Designing a minibinder against a GntR family transcriptional regulator

The target is a GntR family transcriptional regulator from the Terrabacteria group, possibly a single domain of it.

Target sequence: MIQISYKDSRPIHEQVEDGIRRLVVSGALVPGEQLPSVRELASTLAINPNTIARAYRELEMQGYVCKVAGKGSFVSEGVPDDHQRITDLRSAFDEIATELLYLGIDLAALKKQLDKLACAMGGEGQND

Starting binder: GREELRRKAEELERRINAIPEDKLPHARRVQRKLKRDFDRMSSIFIVVLLLLLEREIRKEEAQ

Backbone model:
């Protein structure tokens, strides 16, 4: 049985939720891909299945995951529309960026990194 | 722990490398990301990827 090793003091269901959300955003899980079953993930992590089910429900409410009756949970198509999540992310971004600037990161390098991320996500179809 | 997860990741790496390279393109991309970034990933992140990888590998091995 694999045990979870956390440095995060947040509730377990929030950590599961964040972990899967990050996999979706990074492209490690692609739209239409099937997630592990609640029971399988709970068994592997040695966590109460109800904790996993809660995390999956929250991801569904946020638009990252969709449940298909009789088949399981799948990564949603499209970008979730969650204004509160965006607000929270903006605040976290400001805090991180402020600390990076305080530590002396070159502003132009940070801007270029954002351009690179946007290009990788927005992709294709534009010349030059 | 993390050591157990690493041993499992190494097992799945050996198994996917035994499959022809033109098979499982998505699983191979995920496996490469897992190998590259393992030490920077949370345990939950790793477990989800390992479960996905093993499912895809087992389906291919059964053919």
């Amino acid at each position: 049985m694999i045990q979870i090793s956390y440095k995060d003091s947040r509730p377990i269901h929030e950590q599961v939720e964040d972990g899967i959300r990050r996999l979706v955003v990074s492209g490690a899980l692609v739209p239409g891909e099937q997630l592990p079953s609640v029971r399988e993930l709970a068994s592997t992590l040695a966590i109460n299945p109800n904790t996993i089910a809660r995390a999956y429900r929250e991801l569904e409410m946020q638009g990252y995951v969709c449940k298909v009756a009789g088949k399981g949970s799948f990564v949603s198509e499209g970008v979730p529309d969650d204004h509160q999540r965006i607000t929270d992310l903006r605040s976290a971004f400001d805090e991180i960026a402020t600390e990076l600037l305080y530590l002396g990161i070159d502003l132009a390098a940070l801007k270029k990194q954002l351009d690179k991320l946007a290009c990788a996500m927005g992709g294709e179809g534009q010349n030059d | 722990g993390r050591e157990e997860l690493r041993r499992k990741a190494e097992e799945l790496e050996r198994r996917i490398n035994a499959i022809p390279e033109d098979k499982l393109p998505h699983a191979r991309r995920v496996q490469r990301k897992l190998k590259r970034d393992f030490d920077r990933m949370s345990s939950i992140f790793i477990v989800v990827l390992l479960l996905l990888l093993e499912r895809e590998i087992r389906k291919e091995e059964a053919q």

All structures and binding outcomes here are computed predictions, and none has been tested experimentally.

Is the R55Q mutant, altered in the binder's third helix, a weaker or stronger partner for the target? Weaker, the prediction suggests. The substitution removes a positive charge, but neither the mutant nor its parent sequence, the best design so far, has a reliable docked position, so contacts offer no explanation.

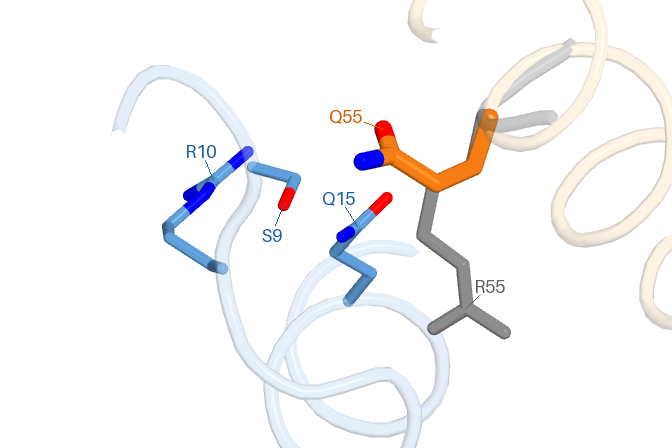
R55Q near target Ser9, Arg10 and Gln15, with the old binder overlaid on the new pose, the old side chain gray, the new one orange and target residues blue. Each close-up shows one of several predicted models, with close polar atoms joined by dashes; only those that persist from model to model count as bonds in the text.

What does K33F do to the binder's affinity? Nothing meaningful; predicted affinity holds steady. An aromatic ring replaces a charged lysine in the second helix, and the binder's placement stays uncertain.

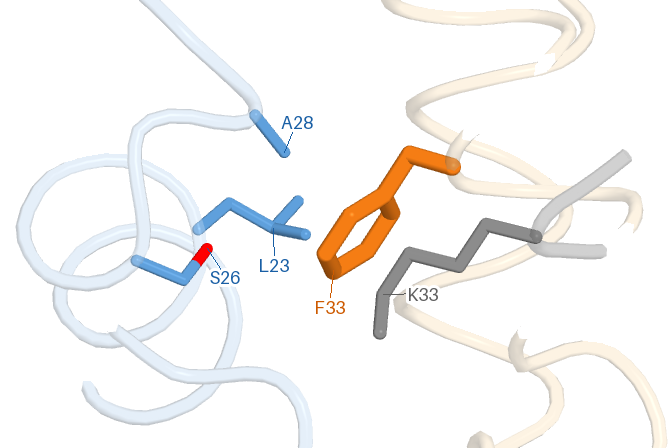
K33F with target Leu23, Ser26 and Ala28.

Do K33F, L52F and R58E together improve or worsen binding? They are predicted to worsen it. The mutant adds rings to the second and third helices and reverses a charge near the binder's end. Without a dependable pose, the cause is unclear.

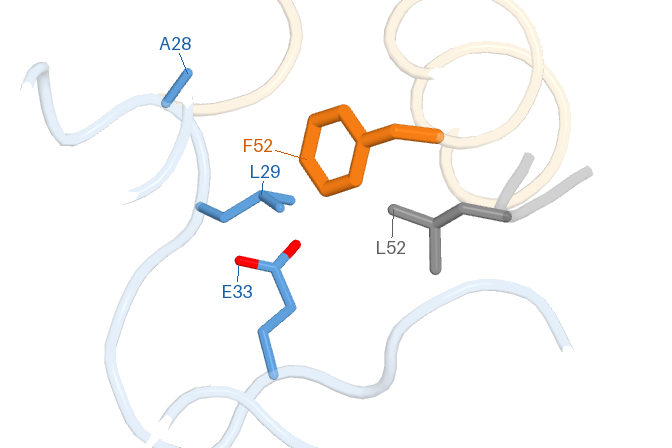
L52F with target Ala28, Leu29 and Glu33.

Is the mutant with V48A, L52F and R55P a weaker or stronger partner? Weaker, by the modeling. All three substitutions lie in the third helix, which proline could disrupt, but none is tested alone and the binding position remains unresolved.

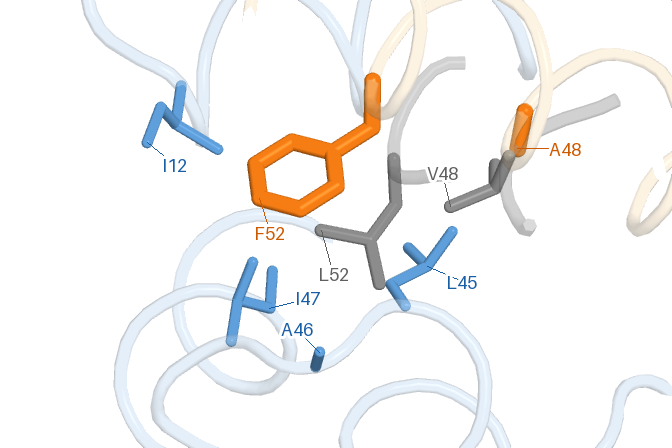
L52F and V48A near target Ile12, Leu45, Ala46 and Ile47, with the old binder overlaid on the new pose.

What does L51R do to affinity? It is expected to lower it. A charge enters a hydrophobic stretch of the third helix, though neither version docks clearly enough to show why that matters.

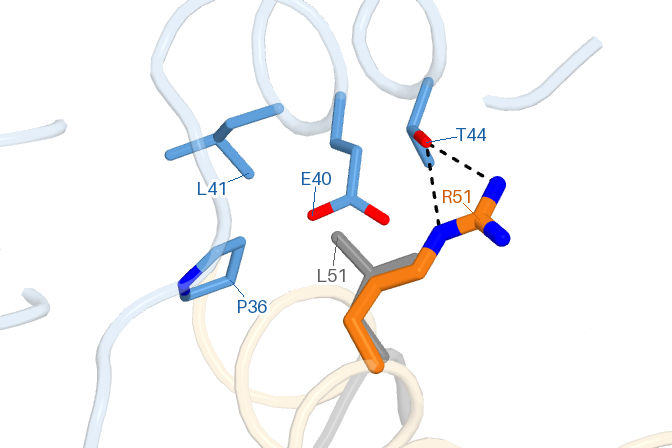
L51R with target Pro36, Glu40, Leu41 and Thr44.

Can you tell whether H26S, K33F and L52F together improve or worsen binding? They greatly improve predicted binding, and this mutant becomes the parent sequence. A well-defined pose appears. The binder's Ser26 hydrogen-bonds to target Glu33, its Phe33 rests against target Ser26 and Ala28, and its Phe52 lies against target Leu29 and Glu33. The rings plausibly cover a largely nonpolar patch. Both were also present in the unsuccessful mutant with R58E, so context matters, and no single substitution can take the credit.

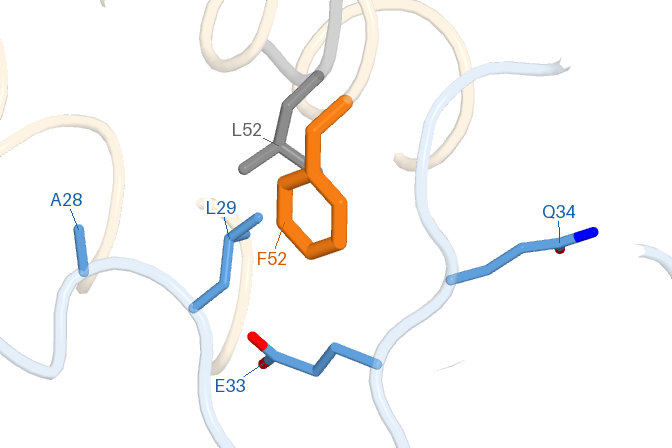
L52F with target Ala28, Leu29, Glu33 and Gln34.

Is the F33I mutant a weaker or stronger partner? Much weaker, the prediction indicates. The binder's Phe33 meets target Ser26 and Ala28, and with isoleucine the pose becomes uncertain. Hydrophobicity alone seems insufficient, perhaps because a shorter, branched side chain cannot replace the flat ring.

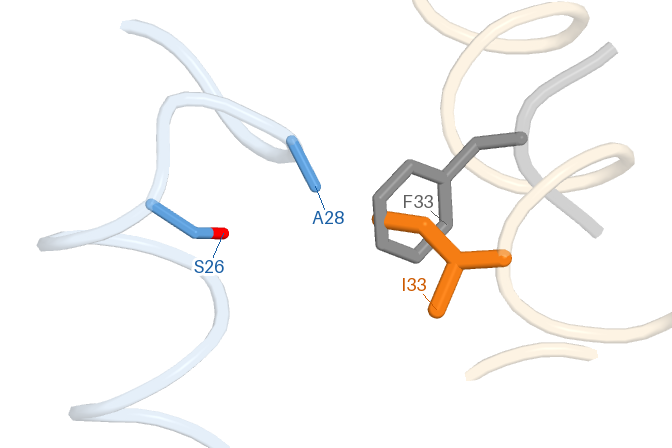
F33I with target Ser26 and Ala28.

What does F52Y do to affinity? It sharply lowers the computed affinity. The binder's Phe52 sits against target Leu29 and Glu33, whereas the tyrosine mutant has no reliable placement. The added hydroxyl may lack room or a hydrogen-bonding partner.

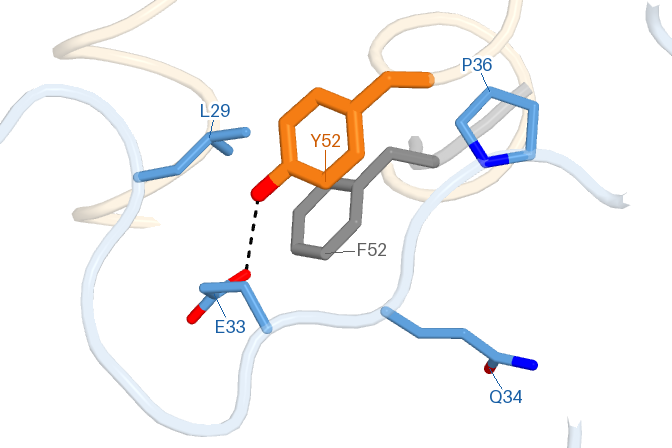
F52Y with target Leu29, Glu33, Gln34 and Pro36.

Does L51F improve or worsen binding? It worsens modeled binding. The binder's Leu51 touches target Pro36, Glu40 and Leu41; phenylalanine loses Leu41, and the pose shifts. On the second helix, binder Val30 gains target Ala28 and Leu29, and binder Phe33 gains target Leu23. On the third, binder Phe45 loses target Arg22, and binder Val48 loses target Leu23 and Pro36. The bulkier ring probably unseats that helix.

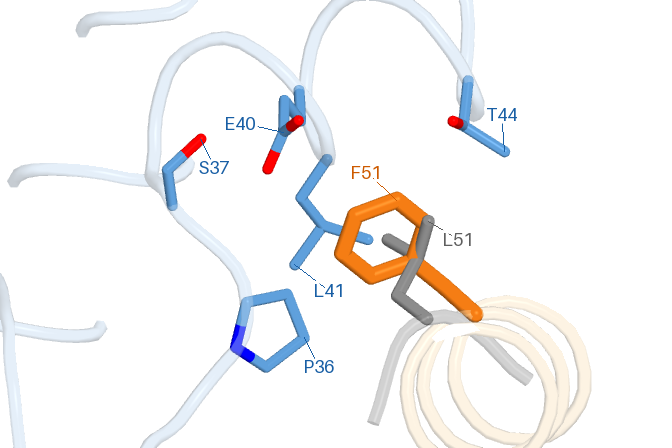
L51F with target Pro36, Glu40, Leu41 and Thr44.

Is the mutant with R29M, F45Y and V48E a weaker or stronger partner? Far weaker, as computed, with no dependable pose. In the parent sequence, Arg29 forms a salt bridge with target Glu33, hydrogen-bonds to the backbone of target Ala28 and touches target Val30. Binder Phe45 meets target Gly19, Arg22 and Leu23, while binder Val48 nestles among target Leu23, Pro36 and Leu41. Losing the salt bridge or burying a charge could each hurt, but the three effects cannot be separated.

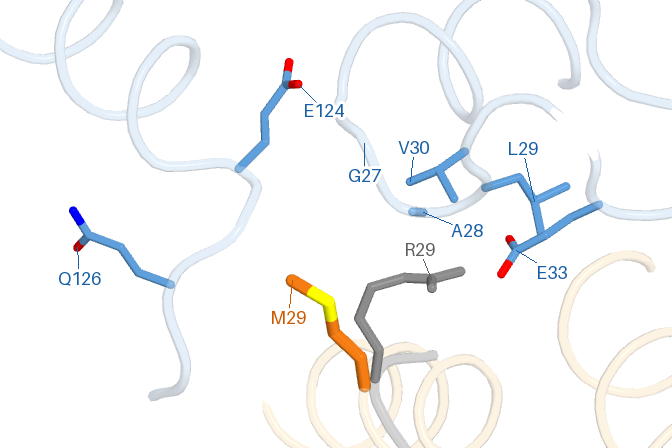
R29M near target Ala28, Val30 and Glu33, with the mutant overlaid on the earlier pose.

What do R40L, M41L and R55Y do to affinity? They are predicted to lower it greatly, and the docking becomes unreliable. Binder Arg40, in the second helix, and Met41, in the following loop, have no consistent target contacts, while binder Arg55 touches and hydrogen-bonds to target Gln34. That makes R55Y a suspect, although the other substitutions could disturb the binder's fold.

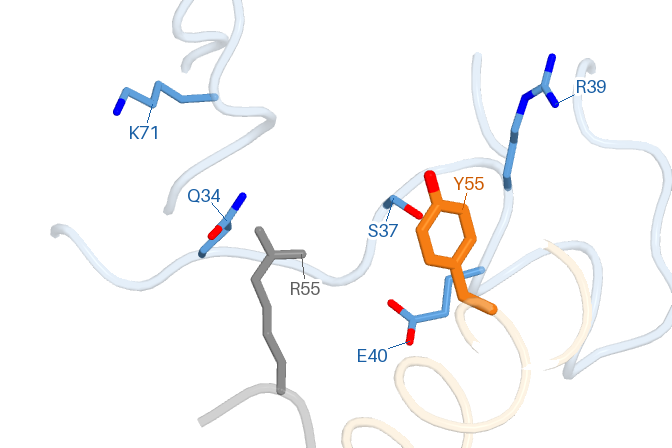
R55Y near target Gln34, Ser37 and Glu40, with the mutant overlaid on the earlier pose.

Can you tell whether L49D improves or worsens binding? It severely worsens predicted binding. The binder's Leu49, in the third helix, lies against target Leu23 and Leu29, and with aspartate the defined pose disappears. Burying a charge between leucines is likely to be costly.

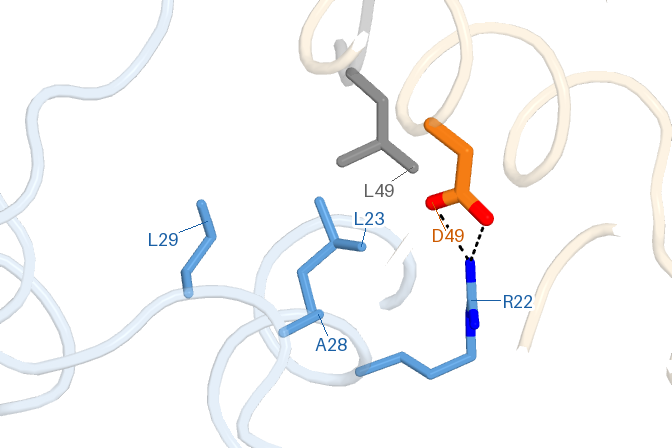
L49D with target Arg22, Leu23, Ala28 and Leu29.

Is the S26Q mutant a weaker or stronger partner? Much weaker, it appears from the modeling. The binder's Ser26 hydrogen-bonds to target Glu33, while the glutamine mutant lacks a clear placement. Glutamine can also donate hydrogen bonds, so its greater size may be the problem.

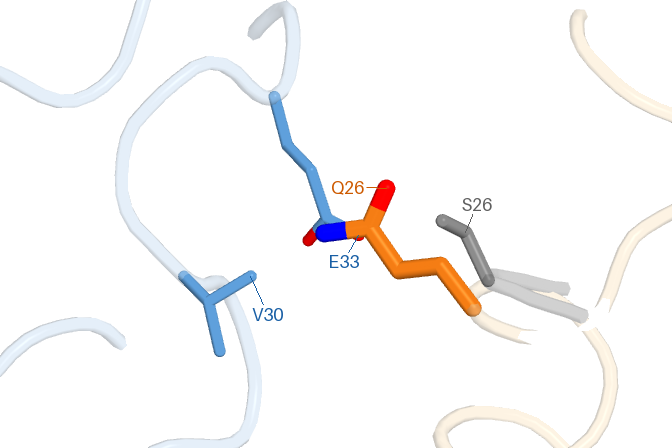
S26Q near target Val30 and Glu33, with the mutant overlaid on the earlier pose.

What does F45E do to affinity? It greatly raises predicted affinity, and the mutant becomes the parent sequence. Glutamate keeps the ring's contacts with target Gly19 and Leu23 but no longer presses against target Arg22. A negative charge near that arginine may suit this spot better than a ring. Elsewhere, binder Arg55 gains a hydrogen bond to the backbone of target Gln34. Binder Ser26 loses its bond to target Glu33, which therefore seems dispensable.

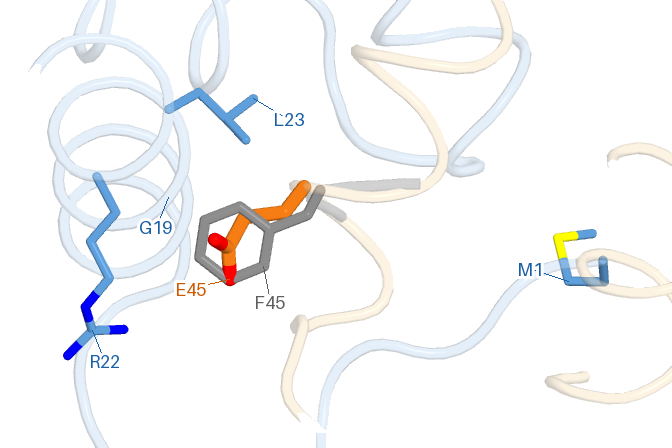
F45E with target Gly19, Arg22 and Leu23.

Does S42T improve or worsen binding? Neither; it looks neutral in the prediction. The binder's Ser42, in the loop before the third helix, has no lasting target contact, and threonine only grazes target Arg22. The extra methyl group seems to add little.

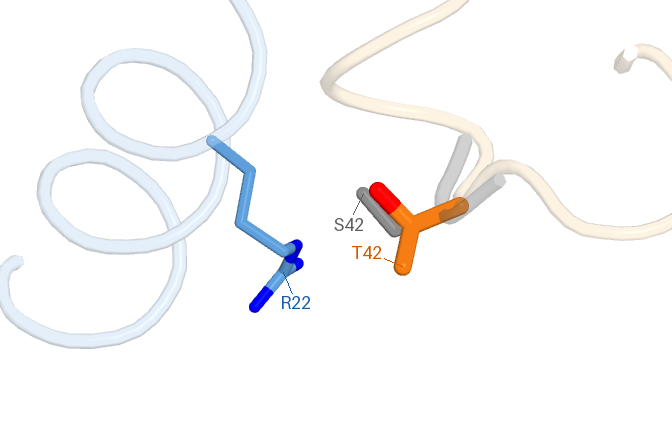
S42T with target Arg22.

Is the R55Q mutant of the present parent sequence a weaker or stronger partner? Apparently neither, as modeled. Glutamine preserves the hydrogen bond to the backbone of target Gln34 but loses arginine's packing against that residue, while binder Arg32 gains a salt bridge with target Asp128. The same substitution fared worse in the starting binder, so its effect seems to depend on the surrounding sequence.

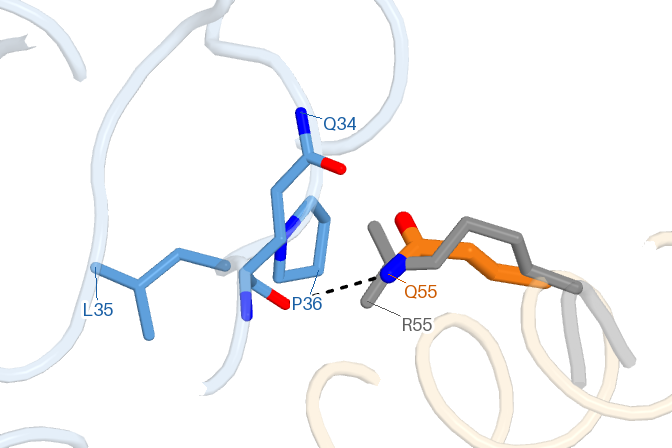
R55Q with target Gln34, Leu35 and Pro36.

What does D37N do to affinity? It raises the computed affinity, and the substitution is kept. It removes a negative charge from the binder's second helix. Neither aspartate nor asparagine consistently touches the target, so the contacts do not explain the gain.

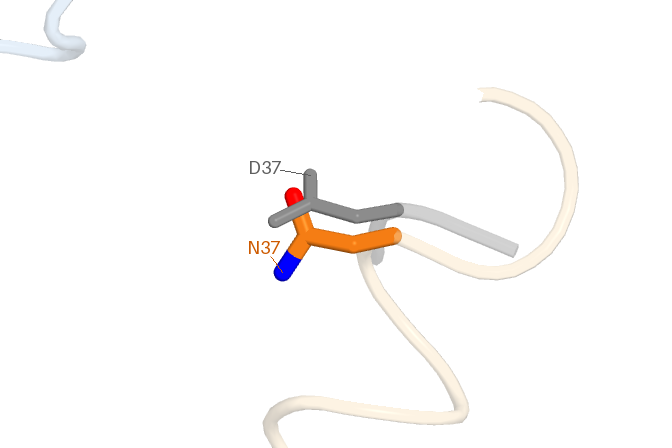
D37N, with no target residue close enough to be drawn.

The best design overall carries H26S, K33F, D37N, F45E and L52F, and is predicted to bind far better than the starting binder, with a confidently modeled interface.

Final binder: GREELRRKAEELERRINAIPEDKLPSARRVQRFLKRNFDRMSSIEIVVLLLFLEREIRKEEAQ

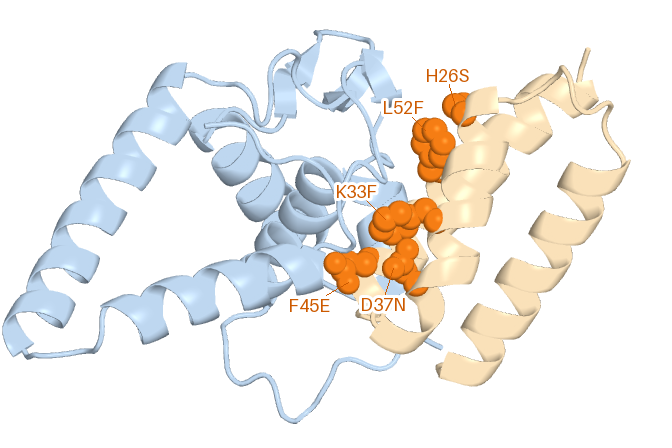
The final complex, with the target pale blue, the binder pale orange and side chains that differ from the start as orange spheres.

The predictions favor a hydrophobic face on the binder's third helix. Its Val48, Leu49, Leu51 and Phe52 cover the patch formed by target Leu23, Leu29, Pro36 and Leu41. Binder Ile44 and Val47, never varied, extend that face toward target Ile2, Ile4, Val16 and Leu45. The binder's N-terminal residues, also unvaried, meet target Met1 and Ile2. Shape appears to matter, with leucine preferred at binder position 51 and phenylalanine at 52 and at 33, which lies against target Ser26 and Ala28.

Around this core, the predictions favor complementary polar groups. In the final model, binder Glu45 forms a salt bridge with target Arg22, and binder Arg29 forms one with target Glu33. Binder position 55 hydrogen-bonds to the backbone of target Gln34, with either arginine or glutamine. A small serine is favored at binder position 26, and asparagine over aspartate at 37.

The substitutions predicted to be worth avoiding in the binder are a charge in the hydrophobic face, most clearly aspartate at 49, along with phenylalanine at 51, tyrosine at 52, isoleucine at 33 and glutamine at 26.